# Tuning a nanobody against EutQ

The starting design is a nanobody modelled against EutQ, an ethanolamine utilization protein from Pseudomonadota. Its CDR2 lies against target W51, W109 and K110, while CDR3 reaches target E87 and G88. CDR1, CDR3 and framework residues surround the target's tail, L113 to E115. All structures and binding outcomes here come from computation, not measurement.

Target sequence: MSARVIKAADVEMTHRGGPPGIARVGRAISPDLSPSMAAGFAEFDGCEVEWTVLYDEIVYVIEGEFRLGTKDGELTAQAGDVMWIPEGTSLVYRGTKARIFYTVHPGNWKDRLAE

Starting nanobody: QVQLVEYGGGSVQAGGYLRLSCVASGSSDIPPLMGWYRQAPGKERELVASITKNGDTSYADSVKGRFTISRDNAKNTVYLQMNSLKPEDTAVYYCAAKYPSNVRKPYWGQGTQVTVSS

Modelled complex:
């Protein structure tokens, strides 16, 4: 595999949540490119997405307000902030006009069912 | 403790179809990720398909377009619709469920045999 640029315009954003609100996700780095890391973009605006992460996740907030509901309360990040989300966090993704970059490890977590 | 039981295995001719199901019991927490492995004699176990509790899927290249994974969270059940079956699909199919690795280890079913004759 060689180093490459993934152009933002080539990342297909697909619907992931709402109504109410909207959530979209676009994968830039997928398991066929890297099994160790996955990365992409997400948008959240008035939508709640419940999940329990099976990976470690880092989020960089590009714009808007990104929020993470946890058992201990809500974390809020603004544009320019970084959020760390360790494996095992039960959460609710929320946002107000939020656009984020995310990366996760391992990148092939959906294929690691037995691990 | 969570127990997984597979149903729906059997013998079919090439080009046929089967629908597997796997019922999870023994816990109120639905697994974030469920799916299917298969193992043919003398081969390593391979992932067939997985699905998150939110409906995100992953498929092995060898089954894309032919197999469909789905789940019913209310019944704590995962399904594998297997169409256009080929002899190379012959294997024991295992259901599995995954929680975060720092919480608990994965659970496995006993397996169900699928045999596709030419």
């Amino acid at each position: 595999m060689s180093a490459r640029v993934i152009k933002a315009a080539d990342v297909e954003m697909t619907h992931r949540g709402g109504p109410p609100g909207i959530a979209r996700v676009g994968r830039a780095i997928s398991p066929d490119l890297s099994p160790s890391m996955a990365a992409g973009f997400a948008e959240f605006d008035g939508c709640e997405v419940e999940w329990t992460v099976l990976y470690d996740e880092i989020v960089y907030v590009i714009e808007g307000e990104f929020r993470l509901g946890t058992k201990d309360g809500e974390l809020t990040a603004q544009a320019g902030d970084v959020m760390w989300i360790p494996e095992g966090t039960s959460l609710v993704y929320r946002g107000t006009k939020a656009r984020i970059f995310y990366t996760v490890h391992p990148g092939n977590w959906k294929d690691r069912l037995a691990e | 403790q969570v127990q997984l039981v597979e149903y729906g295995g059997g013998s079919v001719q090439a080009g046929g179809y089967l629908r597997l199901s796997c019922v999870a019991s023994g816990s109120s927490d639905i697994p974030p990720l469920m799916g299917w492995y298969r193992q043919a004699p003398g081969k390593e176990r391979e992932l067939v398909a997985s699905i998150t509790k939110n409906g995100d899927t992953s498929y092995a290249d060898s089954v894309k377009g032919r197999f469909t994974i789905s789940r019913d969270n209310a019944k704590n059940t995962v399904y594998l619709q297997m169409n256009s079956l080929k002899p190379e699909d012959t294997a024991v199919y295992y259901c599995a469920a995954k929680y975060p690795s720092n919480v608990r280890k994965p659970y496995w079913g006993q397996g169900t045999q699928v045999t596709v004759s030419s």

Numbering runs sequentially along each chain, not by an antibody scheme. Each candidate is made from the best design so far, the current lead, and compared with it.

## The CDR2 face

The first mutation, T52F, replaces a binder threonine resting against target W51 and W109. Predicted affinity is far lower. The nanobody cannot be placed reliably, suggesting that a phenyl ring does not fit here.

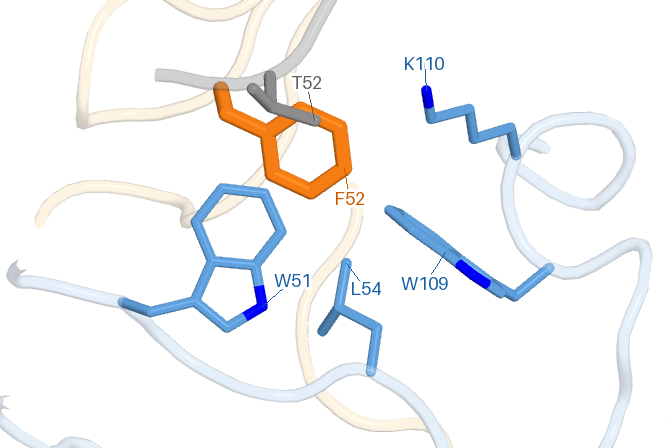
T52F, with the old side chain gray, the new one orange, and target W51, L54, W109 and K110 blue. The close-ups each come from a single predicted structure, whose polar contacts are dashed; the discussion ignores those that don't recur across predictions.

T57K changes a residue that only grazes target K110. It is predicted to be tolerated, without benefit, and is not kept. The lysine stays equally peripheral, although binder D56 gains a salt bridge to target R27.

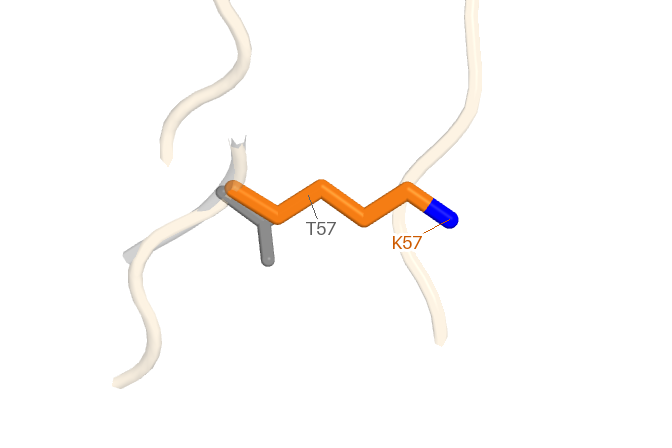
T57K, with no target residue near enough to draw.

S50Q lengthens a serine that hydrogen-bonds to the backbone of target K110. This candidate is a much poorer predicted binder. No dependable binding mode emerges, perhaps because glutamine is too long for the space.

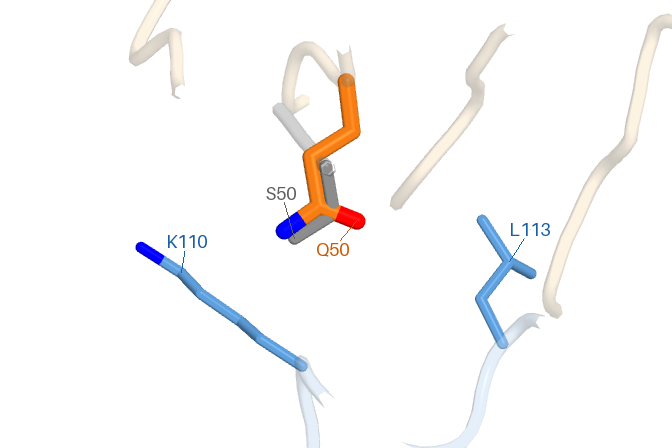
S50Q beside target K110 and L113.

## CDR3 beside target E87

Binder N102 lightly brushes target E87 and G88, and N102S shortens it. The candidate is predicted to bind more tightly and becomes the current lead. S102 hydrogen-bonds to target E87 through both backbone and side chain, while binder S101 gives up its side-chain bond there. The shorter residue may meet the carboxylate more neatly. Binder D56 also gains the bridge to target R27, though that brought no benefit with T57K.

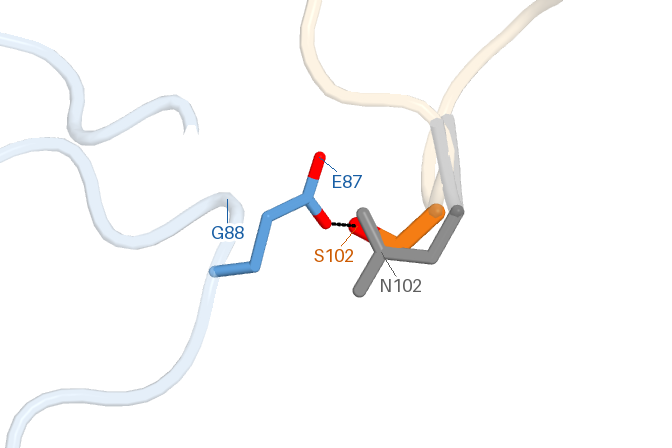
N102S beside target E87 and G88.

P100V replaces a proline lying against target T52, L54 and G88. It is predicted to be severely damaging. Valine keeps only target T52, and binder S101 loses its backbone bond to target E87. The proline ring probably helps shape the loop.

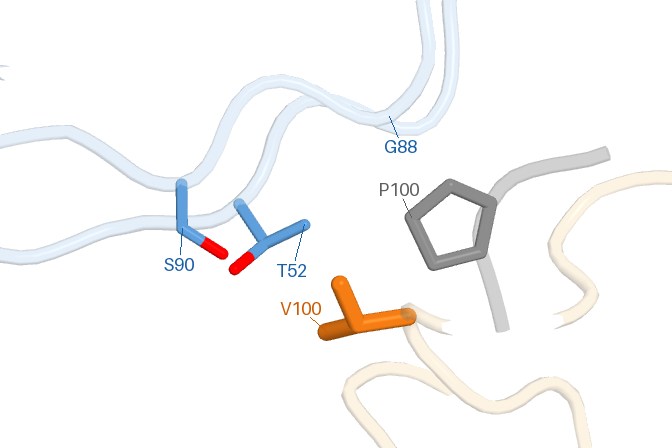
P100V with target T52, G88 and S90.

## The target's basic patch and tail

D56S removes a carboxylate that pairs with target R16, R27 and K110. Predicted affinity is essentially unchanged, and the lead keeps aspartate. Serine hydrogen-bonds to target K110, which may offset the lost salt bridges.

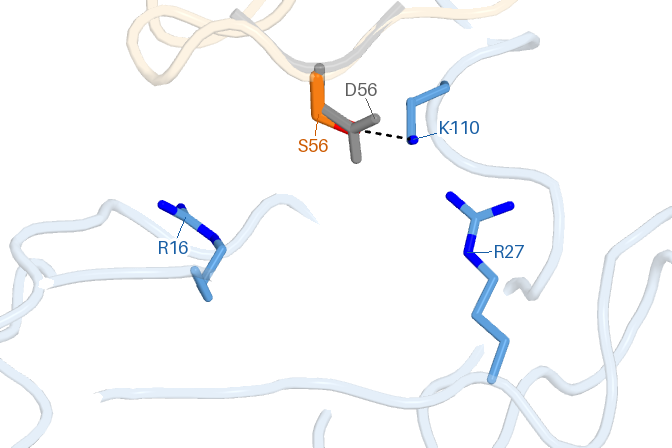
D56S near target R16, R27 and K110.

Binder P106 rests on target A114 and E115, and P106G removes its ring. The result is predicted to bind more weakly. Glycine forms a backbone hydrogen bond with target E115, apparently too little to repay the lost packing and rigidity.

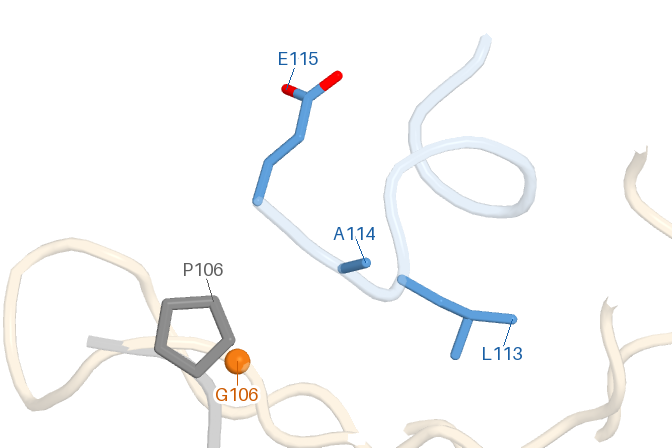
P106G alongside target L113, A114 and E115.

K98M replaces a lysine that lies against target L113 and hydrogen-bonds to the backbone of target E115. Predicted affinity is much lower, and the placement becomes uncertain. Methionine offers a long nonpolar chain but cannot donate that bond, so the amino group likely matters.

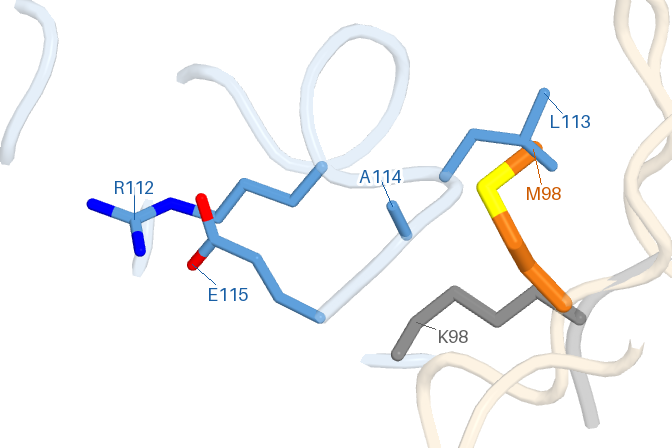
K98M with target R112 through E115.

D56T revisits the aspartate paired with target R16, R27 and K110. This is a poorer predicted binder. Threonine touches target K110 without the hydrogen bond that serine makes, which may leave the lost charge uncompensated.

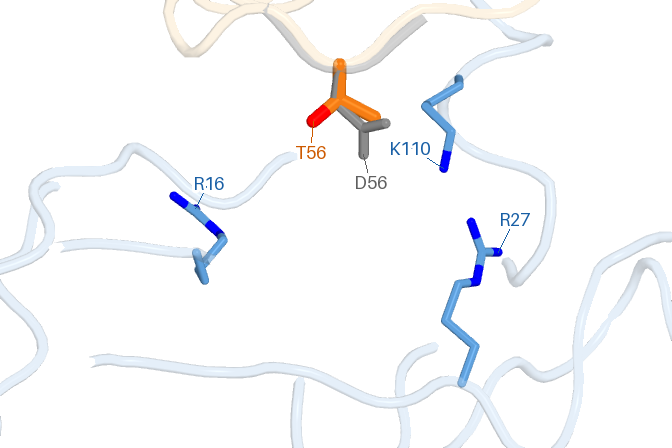
D56T near target R16, R27 and K110.

K98D reverses the charge of the lysine contacting target L113 and E115. The mutation is predicted to be highly damaging, and no convincing complex is found. Like methionine, aspartate cannot donate the hydrogen bond, and it may also repel the acidic end of the target chain.

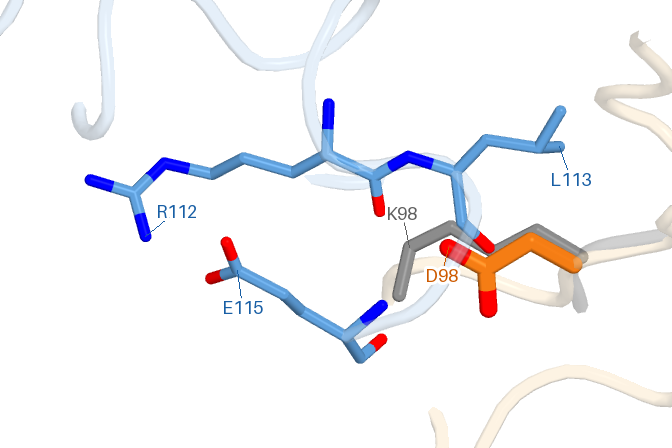
K98D with target R112, L113 and E115.

## CDR3 and the surface around target L113

S101Y puts a ring on a residue that hydrogen-bonds to target E87 and the backbone of target E115. It is predicted to be advantageous and joins N102S in the current lead. Tyrosine reaches target S90, and that added surface may help. Contacts also shift elsewhere: binder K98 gains a bond to the backbone of target R112, while binder N54 loses one to target E50. The cause is therefore hard to isolate.

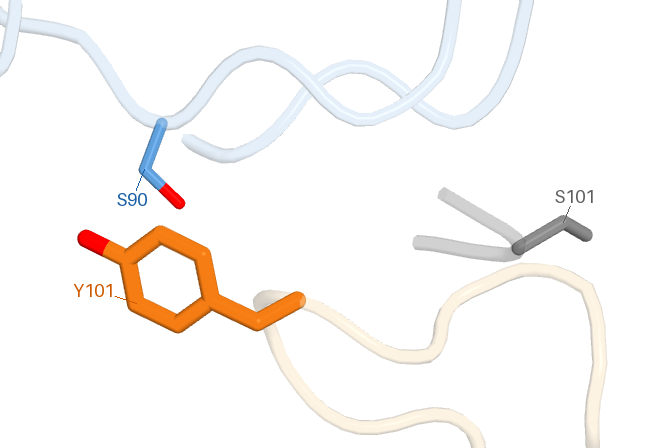
S101Y beside target S90.

A96M enlarges an alanine touching target L113. The candidate is predicted to bind far more weakly. The nanobody sits differently and methionine finds no stable partner, suggesting that the original arrangement has no room for it.

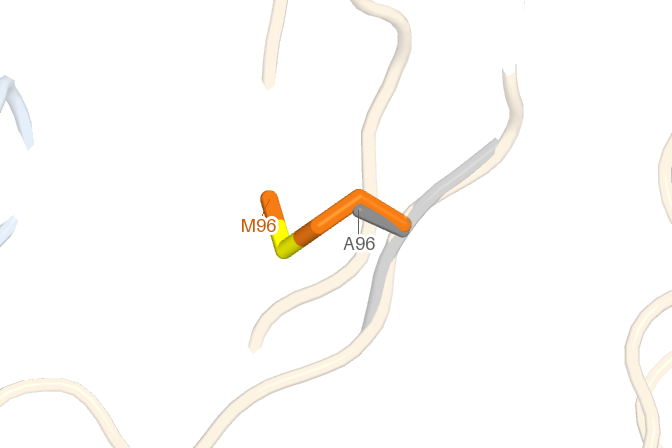
A96M, with no target residue within drawing range.

In the current lead, binder R104 leans on target E87 and forms a salt bridge with it. R104K leaves predicted affinity about level and is not carried forward. Lysine keeps the contact without the bridge, so that charge pair seems to contribute little.

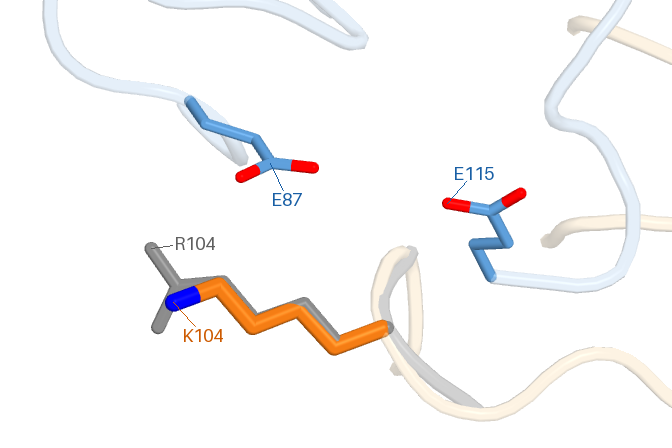
R104K near target E87 and E115.

G35H adds a side chain in CDR1, where glycine only skims target L113. Predicted affinity is far lower. The model finds no reliable placement, plausibly because histidine takes space that the leucine needs.

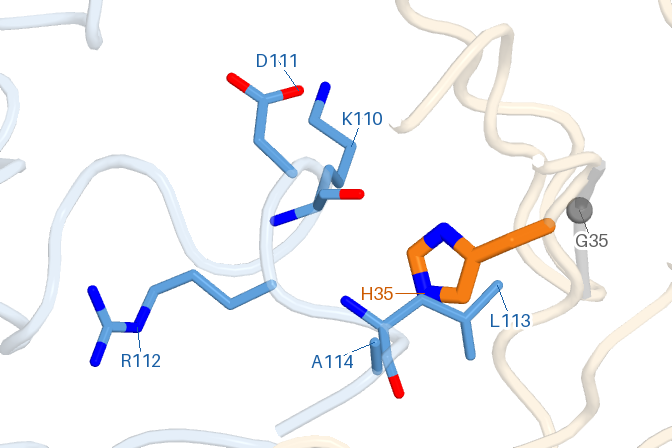
G35H with target K110 through A114.

## CDR2 around target W51 and K110

T52I alters the binder threonine that now contacts target W51, W109 and K110. It yields a much poorer predicted binder. Isoleucine touches the same residues, so the contacts do not explain the loss. Together with T52F, it suggests that small size or the hydroxyl matters.

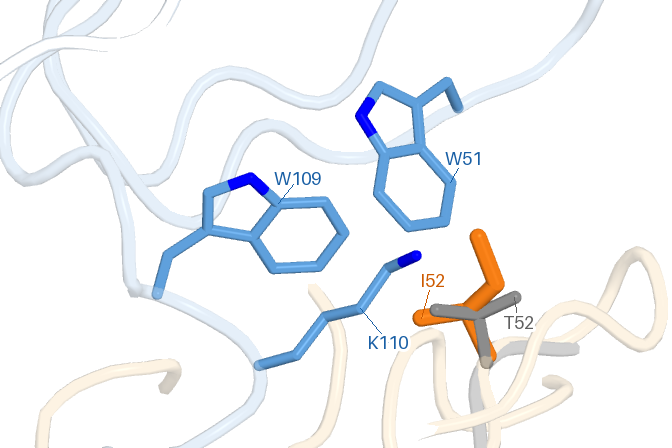
T52I among target W51, W109 and K110.

N54F replaces an asparagine now resting against target R16. Predicted affinity is higher, and this candidate becomes the current lead. Phenylalanine keeps that contact and adds target V49 and W51, while binder D56 regains a salt bridge to target R16. The ring probably covers nonpolar surface that asparagine leaves exposed.

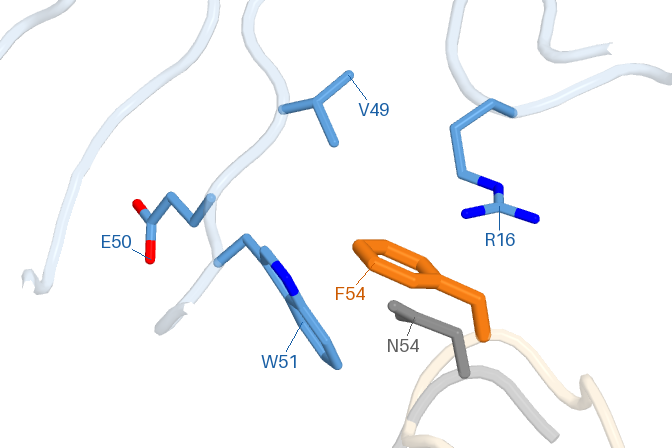
N54F with target R16, V49, E50 and W51.

S50W puts tryptophan in place of the serine bonded to the backbone of target K110. It is predicted to be very damaging. As with glutamine, the binding mode is unresolved, again pointing to a cramped site.

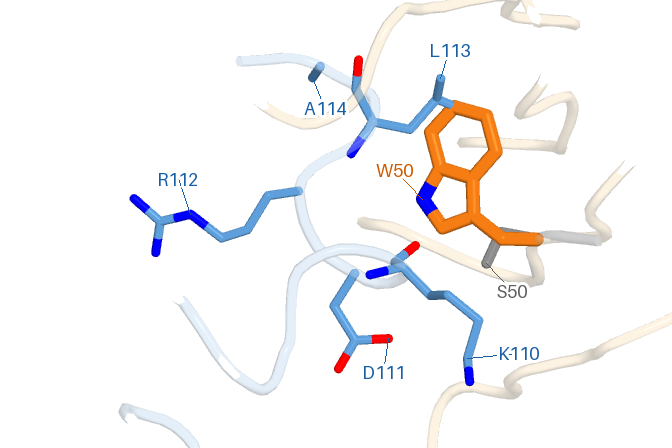
S50W with target K110 through A114.

## The whole interface

The best design carries S101Y, N102S and N54F. It is predicted to bind far more tightly than the start, with a confidently modelled interface.

Final nanobody: QVQLVEYGGGSVQAGGYLRLSCVASGSSDIPPLMGWYRQAPGKERELVASITKFGDTSYADSVKGRFTISRDNAKNTVYLQMNSLKPEDTAVYYCAAKYPYSVRKPYWGQGTQVTVSS

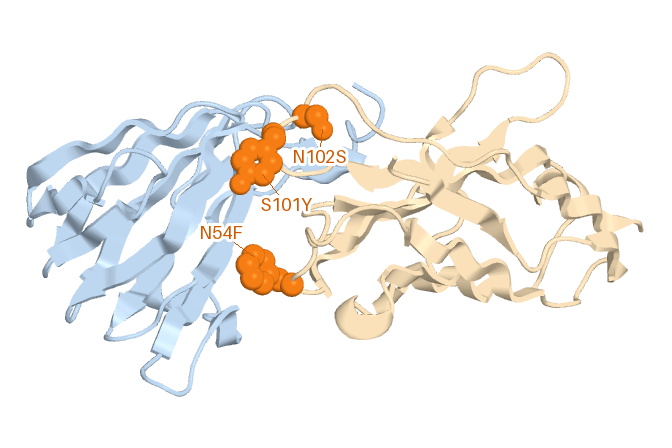
The final complex, with the target pale blue, the binder pale orange and the mutated side chains as orange spheres.

The predictions favor a binder that cradles the target's tail. Binder L33, Y37, A96 and K98 meet target L113, while binder P106 and W108 cover target A114. Lysine suits binder position 98, probably because it combines packing with hydrogen bonds to the target backbone. Nearby, G35 and A96 are best left small.

In CDR2, the predictions favor small hydroxyl-bearing residues at 50 and 52, and an aromatic ring at 54 against target V49 and W51. Position 56 accepts aspartate or serine more readily than threonine. In CDR3, they favor proline at 100, tyrosine at 101 and serine at 102. None of these three is a steady contact in the final model, where binder V103 and R104 meet the target, so they may act partly through loop shape.

The changes to avoid, by these predictions, are added bulk at binder positions 35, 50, 52 and 96, loss of K98, and replacement of P100 or P106.